# Mutating an antibody Fv against the DnaJ J domain

The target was the J domain of the chaperone protein DnaJ from Thermotoga sp.

Target sequence: DYYEILGVPRDATQEEIKRAYKRLVKEWHPDRHPENRKEAEQRFKEIQEAYEVLSDPQKRAMYDRFG

Starting Fv: VH: EVQLVESGGGLVQPGRSLRLSCTASGFTLSDYYMDWVRQAPGKGLEWVAEITNKLSDGHTEYAESVKGRFTISRDDSKSIVYLQMNSLRTEDTALYYCTRETKYDPSGSIYMYMDVWGKGTTVTVSS VL: DIQMTQSPSSVSASVGDRVTITCRASQSISSFLNWYQQKPGKAPKLLIYKASNLQSGVPSRFSGSGSGTDFTLTISSLQPEDFASYFCQQGLGLLWTFGGGTKVEME

Predicted structure:
């Protein structure tokens, strides 16, 4: 679930989504996890996918409807 | 109408300090994330620093190459963004641009890119 | 940091030519890629955001494509005003990284 991936509630504002995204990409940047680079790359990709959908009002509305 | 004007550049010796200013007009500065981007002579673009908007409490981020030496700050009441540059090195020689990040892209998405750029101010670090 | 490798570093072209510039990210950035144009002595200007979306006022001869790690900017028929440098930028918004640039020069 994209909301769980970003750690925000389903009714999060677009600003809250932006703040969560920026915090998470900083936390999970692969260069900051040299011992677990592959795991960090996977989390980083998941965070990017969640943001790509939830940051766009039309994509978000479709996601909320069809999952 | 929307404009960014940088100032404060100049010739300085290595190890010295310099403060750049970016005066914003035509928009409410406190609503926007702002950045500094530099371009060494004949080279590409390098992001330097970001400061978030008032709602996000003005958090800052820095490129590794300047972390600990440069400080970005803002005075929203004067519509000015600053870059304090300490312990300057010859590698810091560049044209420094002030930039504004978008709030929303044209589709209404909160996608981020630098939509307004100033003309830049030149910093030359040379002995 | 996410490295952005841009190629070619320069291209000599004539008016009317099709010009293709590529950008590769060191890891997946989804569709979060921007393209900027910089004319000599001027600040960069956004051309394309989110890999393929044309910024308002940008001529339709410019197009972008790609997702993941490999991205392309295409100028379908080069015009005199298109002689400039072009930069890709990963659009993640925290650790901004630009490609090294491509200078498009008159042959």
């Amino acid at each position: 679930d994209y909301y769980e991936i970003l750690g925000v509630p389903r009714d999060a504002t677009q600003e809250e989504i932006k703040r969560a995204y920026k915090r998470l990409v900083k936390e999970w940047h692969p260069d900051r996890h040299p011992e677990n680079r592959k795991e960090a790359e996977q989390r980083f990709k998941e965070i990017q996918e969640a943001y790509e959908v939830l940051s766009d009002p039309q994509k978000r509305a479709m996601y909320d409807r069809f999952g | 109408e929307v404009q960014l004007v940088e100032s404060g550049g100049g010739l300085v010796q290595p190890g010295r300090s310099l403060r750049l200013s970016c005066t914003a007009s035509g928009f409410t500065l406190s609503d926007y994330y702002m950045d500094w981007v530099r371009q060494a002579p004949g080279k590409g673009l390098e992001w330097v620093a970001e400061i978030t908007n008032k709602l996000s409490d003005g958090h800052t981020e820095y490129a590794e190459s300047v972390k600990g030496r440069f400080t970005i700050s803002r005075d929203d009441s004067k519509s000015i963004v600053y870059l304090q540059m300490n312990s300057l090195r010859t590698e810091d020689t560049a044209l420094y641009y002030c930039t504004r990040e978008t709030k929303y892209d044209p589709s209404g998405s909160i996608y981020m890119y630098m939509d307004v750029w100033g003309k830049g101010t030149t910093v030359t670090v040379s002995s | 940091d996410i490295q952005m490798t841009q190629s070619p570093s320069s291209v000599s072209a004539s008016v009317g030519d099709r010009v293709t510039i590529t950008c590769r990210a060191s890891q997946s950035i989804s569709s979060f890629l921007n393209w900027y144009q910089q004319k000599p002595g001027k600040a960069p200007k956004l051309l394309i955001y989110k890999a393929s979306n044309l910024q308002s006022g940008v001529p339709s001869r410019f197009s972008g494509s790609g997702s993941g790690t490999d991205f392309t900017l295409t100028i379908s028929s080069l015009q005199p005003e298109d002689f400039a440098s072009y930069f890709c930028q990963q659009g993640l918004g925290l650790l901004w990284t630009f490609g090294g640039g491509t200078k498009v020069e008159m042959e």

All structures and binding effects here were computed rather than measured, so they may be mistaken.

## Round 1: L:Ser30Glu

Predicted affinity fell sharply with L:Ser30Glu in CDR-L1. (H: and L: mark the antibody's heavy and light chains, unprefixed residues are the target's, and numbering is sequential along each chain.) The serine had made a hydrogen bond to Glu52. The mutant could not be placed reliably on the target, but a likely problem was repulsion between the new carboxylate and that of Glu52. The starting design remained the parent sequence.

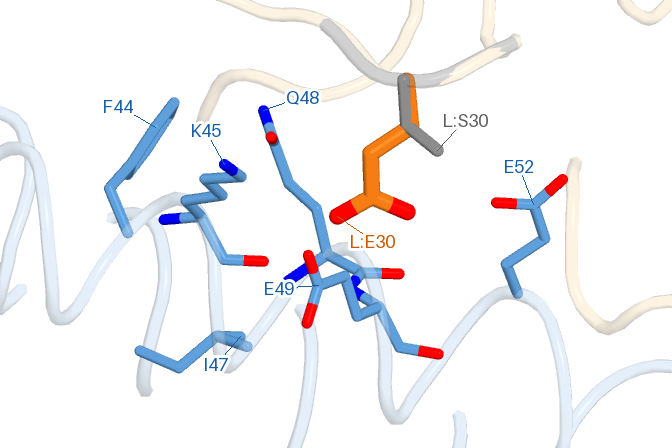
L:Ser30Glu overlaid on the parent's pose near target Gln48, Glu49 and Glu52, with the old side chain gray, the new one orange and target residues blue. In every panel, a dashed line is a polar contact in that particular model; the discussion ignores those that don't recur across predictions.

## Round 2: H:Glu101Pro

H:Glu101Pro, in CDR-H3, was expected to hurt binding badly and was dropped. The glutamate had only grazed Lys22, so direct contact hardly accounted for the size of the effect, and the mutant had no dependable binding mode to inspect. Proline restricts the backbone and lacks an amide hydrogen, so it may have distorted the loop.

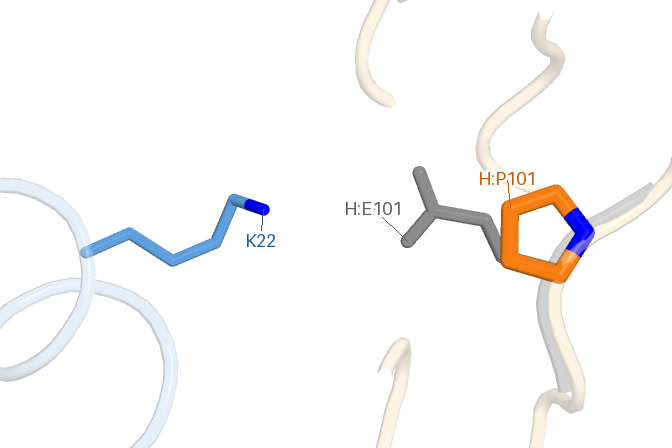
H:Glu101Pro overlaid on the parent's pose, beside target Lys22.

## Round 3: H:Met112Asp and L:Leu95Ser

Pairing H:Met112Asp in CDR-H3 with L:Leu95Ser in CDR-L3 decreased predicted affinity, and neither was kept. The methionine had rested against Lys18, Tyr21 and Tyr51, whereas the leucine had only brushed Arg32. The new complex was too uncertain to read. A short, charged aspartate seemed a poor substitute for methionine against aromatic rings, although the effects of the two mutations could not be separated.

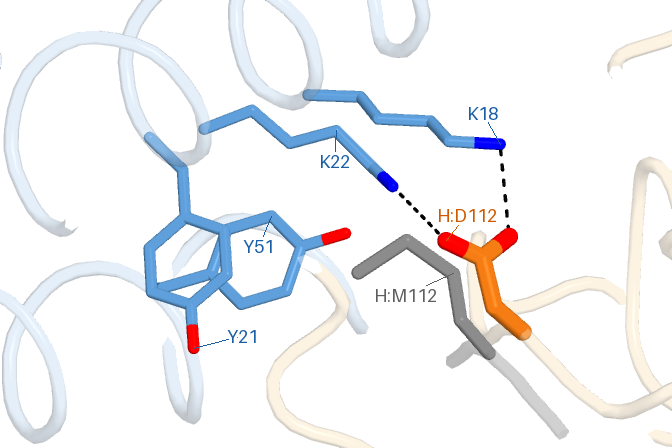
H:Met112Asp among target Lys18, Tyr21, Lys22 and Tyr51.

## Round 4: H:Ser109Gly and L:Leu95Arg

With H:Ser109Gly in CDR-H3 and L:Leu95Arg in CDR-L3, predicted affinity rose, and both entered the parent sequence.

The local contacts did not explain the gain. Glycine gave up the serine's hydrogen bond to the Ser55 backbone and its packing against Asp56, leaving faint contact with Gln14, Ser55 and Pro57. The arginine put a positive charge near Arg32, which the leucine had just reached.

Elsewhere, H:Glu61 gained a salt bridge to Arg32, the H:Thr102 backbone hydrogen-bonded to Lys18, and H:Met112 met Lys22, while L:Ser30 lost its bond to Glu52. The interface may have settled into a better overall fit, for which neither mutation could be credited alone.

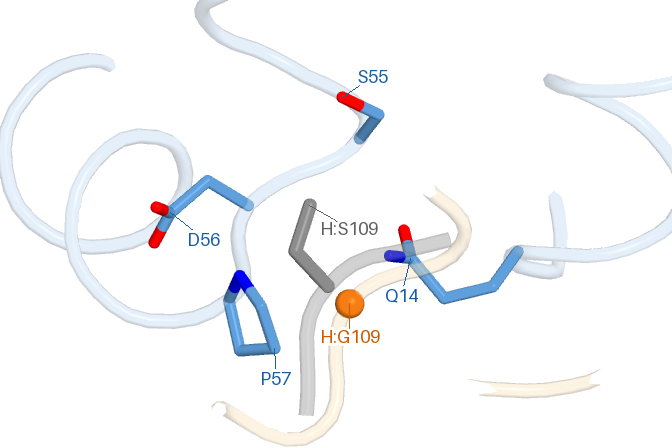
H:Ser109Gly with target Gln14, Ser55, Asp56 and Pro57.

## Round 5: H:Leu55Phe and H:Ile110Tyr

H:Leu55Phe in CDR-H2 plus H:Ile110Tyr in CDR-H3 brought a large decrease in predicted affinity, so the parent sequence stood. The leucine had lain against Glu15 and Arg19. The isoleucine had nestled among Gln14, Ile17, Lys18, Tyr51 and Ser55, with its backbone hydrogen-bonded to Tyr51 and to the Ser55 backbone. No trustworthy complex emerged, and either aromatic ring might have been too bulky for its site.

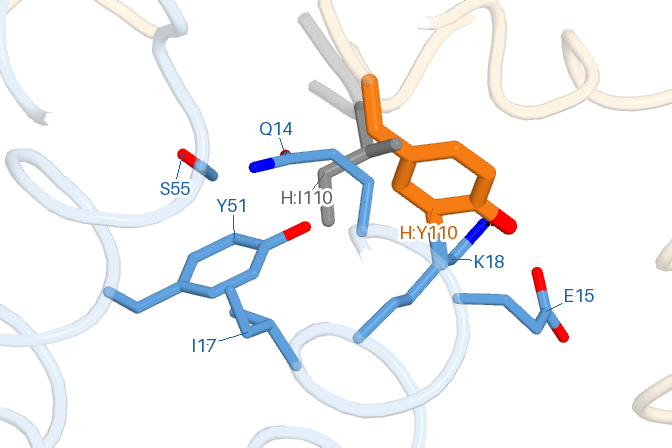
H:Ile110Tyr among target Gln14, Ile17, Lys18, Tyr51 and Ser55.

## Round 6: H:Tyr33Leu

Predicted affinity fell steeply after H:Tyr33Leu in CDR-H1, which was discarded. The tyrosine had leaned against Lys18 and Lys22, and without it the antibody's placement became uncertain. An aromatic ring offers lysine a broad face for its methylene groups and can attract its charged tip. Leucine preserved hydrophobicity but probably could not supply the same shape.

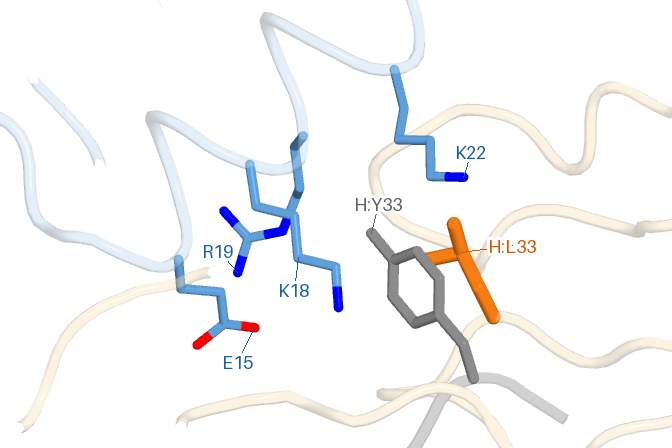
H:Tyr33Leu facing target Glu15, Lys18, Arg19 and Lys22.

## Round 7: H:Met112Glu and L:Ser30His

Together, H:Met112Glu and L:Ser30His were expected to hurt binding and were not retained. The glutamate formed salt bridges with Lys18 and Lys22 and still lay along Lys18, but it lost methionine's packing with Tyr21 and Tyr51. The histidine settled against Glu52, where serine had only skimmed Gln48 and Glu52.

The backbone hydrogen bonds from H:Thr102 to Lys18 and from L:Asp1 to Asp31 also disappeared, as did the close approach of those aspartates' charges. The salt bridges may not have repaid the lost nonpolar contact, though the histidine could also have contributed.

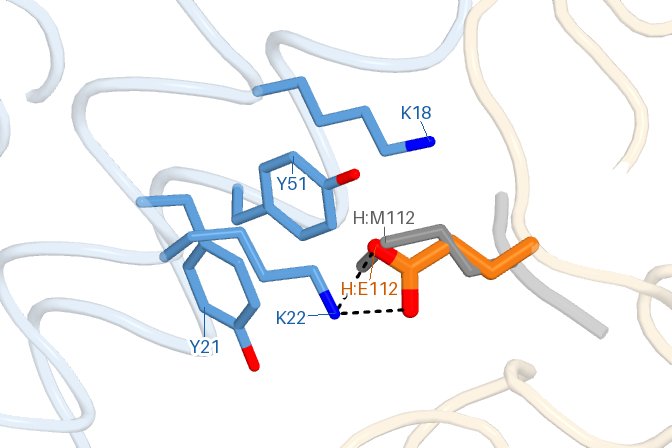
H:Met112Glu with target Lys18, Tyr21, Lys22 and Tyr51.

## Round 8: H:Tyr33Trp and H:Ser107Ala

Combining H:Tyr33Trp with H:Ser107Ala in CDR-H3 greatly decreased predicted affinity, and the pair was set aside. The serine had made only marginal contact with Asp56 and Pro57, which made the larger ring beside Lys18 and Lys22 the likelier cause. This remained an inference, since neither mutation was isolated and the modelled complex was unreliable.

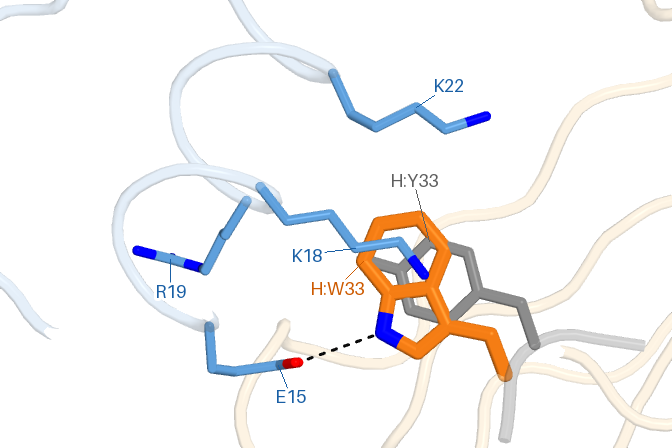
H:Tyr33Trp beside target Glu15, Lys18, Arg19 and Lys22.

## Round 9: L:Arg95Gln

Predicted affinity decreased with L:Arg95Gln, so the arginine stayed. Glutamine removed the like charge near Arg32 but found no lasting partner on the target. The H:Glu61 salt bridge to Arg32 went too, along with backbone hydrogen bonds from H:Thr102 to Lys18 and from H:Ile110 to Tyr51. In exchange, H:Glu101 formed a salt bridge with Lys18, and L:Ser30 regained its bond to Glu52. Arginine's advantage over glutamine therefore seemed indirect, perhaps lying in how it positioned other residues.

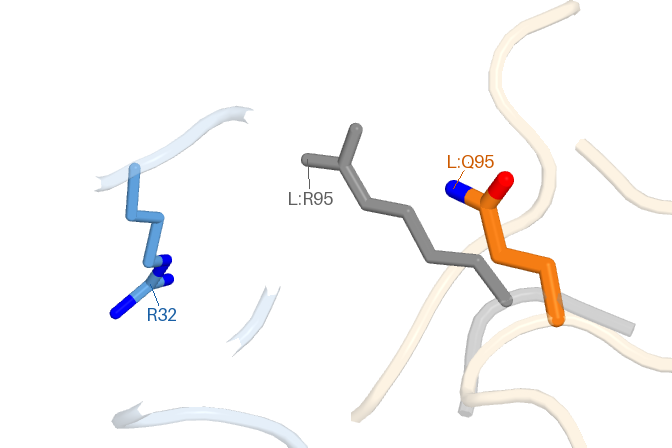
L:Arg95Gln with target Arg32.

## Round 10: H:Tyr33Trp and L:Phe32Trp

A large fall in predicted affinity followed H:Tyr33Trp with L:Phe32Trp in CDR-L1, leaving the parent sequence unchanged. The phenylalanine had covered Gln48, Tyr51 and Glu52, while the tyrosine had supported Lys18 and Lys22. The mutant's contacts could not be assigned with confidence. Both positions stayed aromatic, which suggested that ring size or shape mattered at one or both.

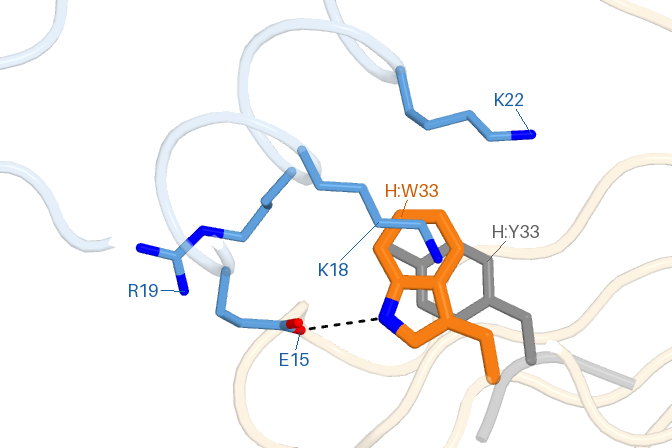
H:Tyr33Trp near target Glu15, Lys18, Arg19 and Lys22.

## Round 11: H:Ser56Leu and H:Ile110Leu

H:Ser56Leu in CDR-H2, made alongside H:Ile110Leu, was expected to hurt binding severely, and both were dropped. The serine had sat against Arg19, and the isoleucine had filled the site around Ile17 and Tyr51. No clear binding mode remained. Added bulk near Arg19 and altered branching in CDR-H3 were both plausible causes.

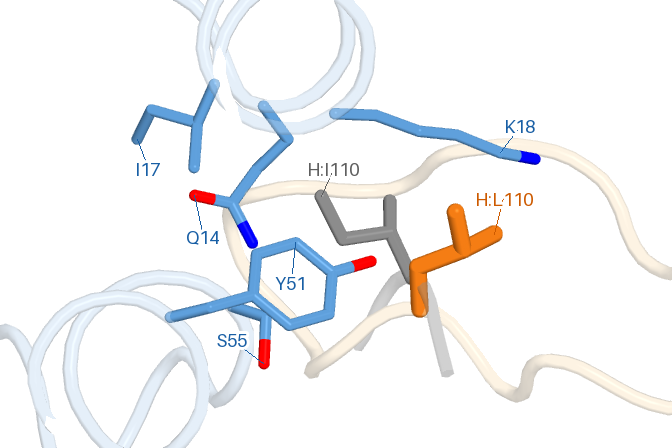
H:Ile110Leu overlaid on the parent's pose, with target Gln14, Ile17, Lys18, Tyr51 and Ser55.

## Round 12: H:Ser107Ala and L:Phe32Pro

With H:Ser107Ala and L:Phe32Pro, predicted affinity fell far below that of the parent sequence, which was retained. The model left the mutant's position unresolved. Proline removed the aromatic surface that had met Gln48, Tyr51 and Glu52, and it may also have bent CDR-L1. That seemed more serious than altering the serine's light contact with Asp56 and Pro57, although the alanine could not be cleared.

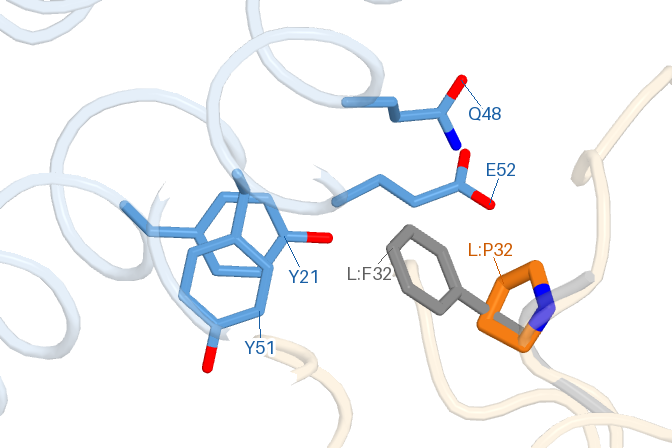
L:Phe32Pro overlaid on the parent's pose, near target Tyr21, Gln48, Tyr51 and Glu52.

## Round 13: H:Ile110Leu

On its own, H:Ile110Leu sharply decreased predicted affinity and was rejected. Leucine kept the backbone hydrogen bonds to Tyr51 and Ser55 and still met Gln14, Lys18 and Ser55, but it no longer fitted against Ile17 or Tyr51.

Farther away, H:Glu61 lost its salt bridge to Arg32, L:Ser31 its hydrogen bond to Glu52, and L:Phe32 its packing with Gln48, although L:Ser30 gained a bond to Glu52. Because the two side chains are isomers, the result pointed to shape: the site apparently suited isoleucine's branch close to the backbone.

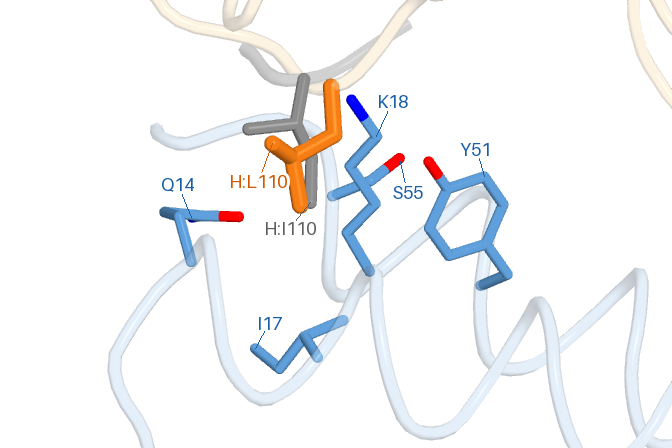
H:Ile110Leu among target Gln14, Ile17, Lys18, Tyr51 and Ser55.

## Round 14: H:Met112Lys

Predicted affinity fell heavily with H:Met112Lys, so methionine was kept. It had fitted among Lys18, Tyr21, Lys22 and Tyr51, whereas the lysine variant gave no credible complex. Lysine is similarly long and flexible, but it probably forced a positive charge into a packed site already flanked by the target's lysines.

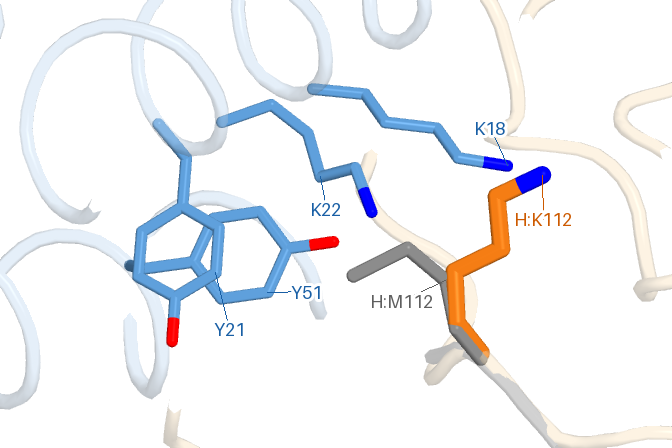
H:Met112Lys overlaid on the parent's pose, with target Lys18, Tyr21, Lys22 and Tyr51.

## Round 15: H:Ile110Leu and L:Leu92Met

H:Ile110Leu with L:Leu92Met in CDR-L3 was expected to hurt binding greatly, and neither carried forward. L:Leu92 had rested on Phe44 and Gln48, with its backbone hydrogen-bonded to Tyr21. The new contacts were too uncertain to describe. Since H:Ile110Leu alone had already been very costly, this round said little about the methionine.

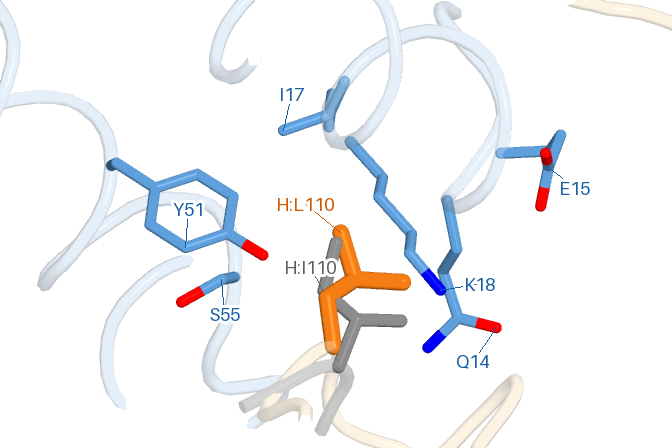
H:Ile110Leu beside target Gln14, Glu15, Ile17, Lys18, Tyr51 and Ser55.

## Round 16: H:Ile110Leu and L:Phe32Tyr

Putting H:Ile110Leu together with L:Phe32Tyr caused a steep decrease in predicted affinity, and the parent sequence held. Tyrosine added a hydroxyl to the ring that had faced Gln48, Tyr51 and Glu52, but no reliable structure showed where it went. Losing isoleucine's fit against Ile17 and Tyr51 could have explained the decrease by itself.

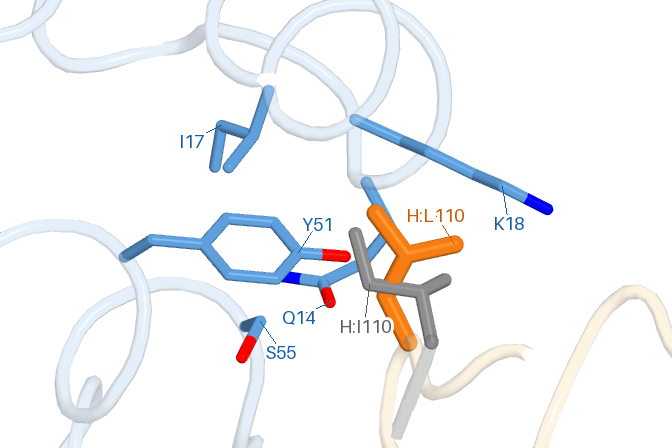
H:Ile110Leu with target Gln14, Ile17, Lys18, Tyr51 and Ser55.

## Round 17: L:Leu94Phe

Predicted affinity rose sharply with L:Leu94Phe in CDR-L3, which joined the parent sequence. Phenylalanine lay against Val25, Lys26 and His29, just as leucine had, so its broader, flatter surface may simply have covered that patch better.

Elsewhere, H:Glu101 gained a salt bridge to Lys22, the H:Gly108 backbone hydrogen-bonded to Gln14, and L:Ile2 settled against Phe44. L:Arg95 was also no longer close to the like charge of Arg32. Part of the benefit may thus have come from better seating of the whole Fv.

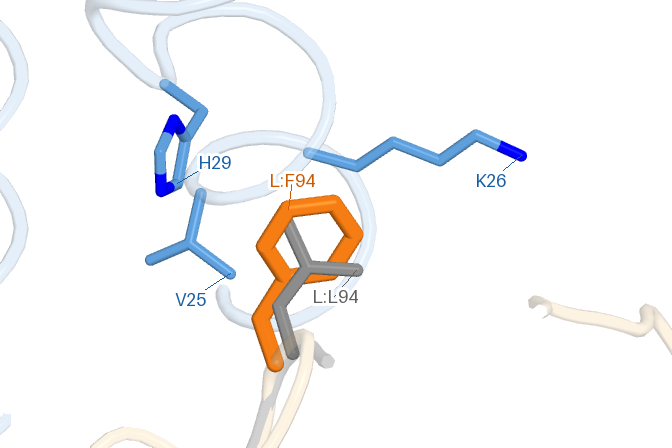
L:Leu94Phe with target Val25, Lys26 and His29.

## Round 18: H:Thr102Asp

H:Thr102Asp in CDR-H3 produced a large fall in predicted affinity and was not adopted. The threonine's backbone had hydrogen-bonded to Lys18, but aspartate scarcely reached that lysine despite its complementary charge. Backbone hydrogen bonds from H:Gly108 to Gln14 and from L:Ser28 to Gln48 were also lost, as was the packing of L:Ile2 with Phe44. Threonine may have supported a loop shape on which those contacts depended.

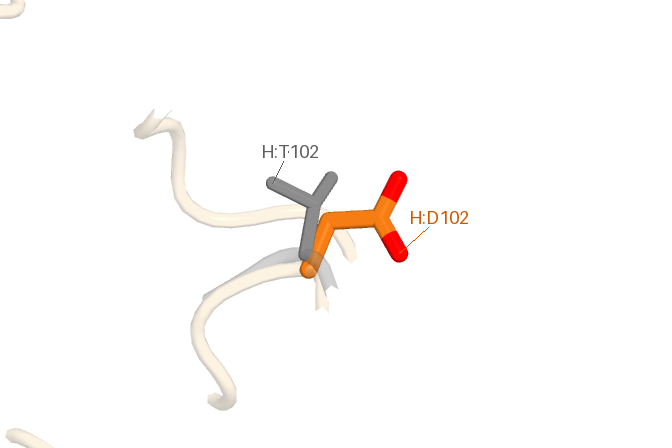
H:Thr102Asp, with no target residue near enough to be drawn.

## The best design and what the target wanted

The best design came from round 17 and carried H:Ser109Gly, L:Leu94Phe and L:Leu95Arg. Its predicted affinity was far above that of the starting Fv, and its interface was modelled with confidence.

Final Fv: VH: EVQLVESGGGLVQPGRSLRLSCTASGFTLSDYYMDWVRQAPGKGLEWVAEITNKLSDGHTEYAESVKGRFTISRDDSKSIVYLQMNSLRTEDTALYYCTRETKYDPSGGIYMYMDVWGKGTTVTVSS VL: DIQMTQSPSSVSASVGDRVTITCRASQSISSFLNWYQQKPGKAPKLLIYKASNLQSGVPSRFSGSGSGTDFTLTISSLQPEDFASYFCQQGLGFRWTFGGGTKVEME

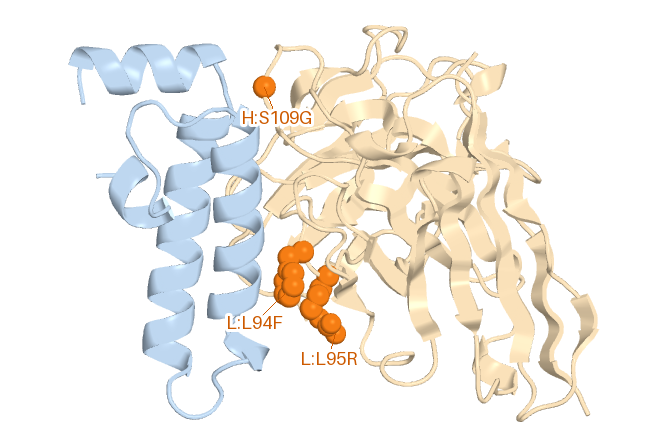
The whole final complex, with the target pale blue, the binder pale orange and side chains that differ from the start as orange spheres.

The predictions favored closely fitted nonpolar side chains against the target's helices: isoleucine at H:110 by Ile17 and Tyr51, and uncharged methionine at H:112 among Lys18, Tyr21, Lys22 and Tyr51. They preferred an aromatic ring to leucine both at H:Tyr33, against Lys18 and Lys22, and at L:Phe94, over Val25, Lys26 and His29. L:Phe32 and L:Leu92 completed the packing around Gln48, although their replacements were only tested in pairs.

Around this core, the favored design matched Lys22 with H:Glu50 and H:Glu101, Lys26 with H:Glu61, and Asp56 with L:Lys50. Small, neutral CDR-L1 serines hydrogen-bonded to Gln48 and Glu52. H:Thr102 and L:Arg95 appeared worth keeping for their indirect support, while H:Gly109 was never assessed alone.

The predictions argued against acid beside Glu52, lysine at H:112, proline at H:101, and even a change of branching at H:110. Nor did designs with new acids near Lys18 improve, even when salt bridges formed. They favored preserving the existing packing and backbone hydrogen bonds while broadening the nonpolar surface at L:94.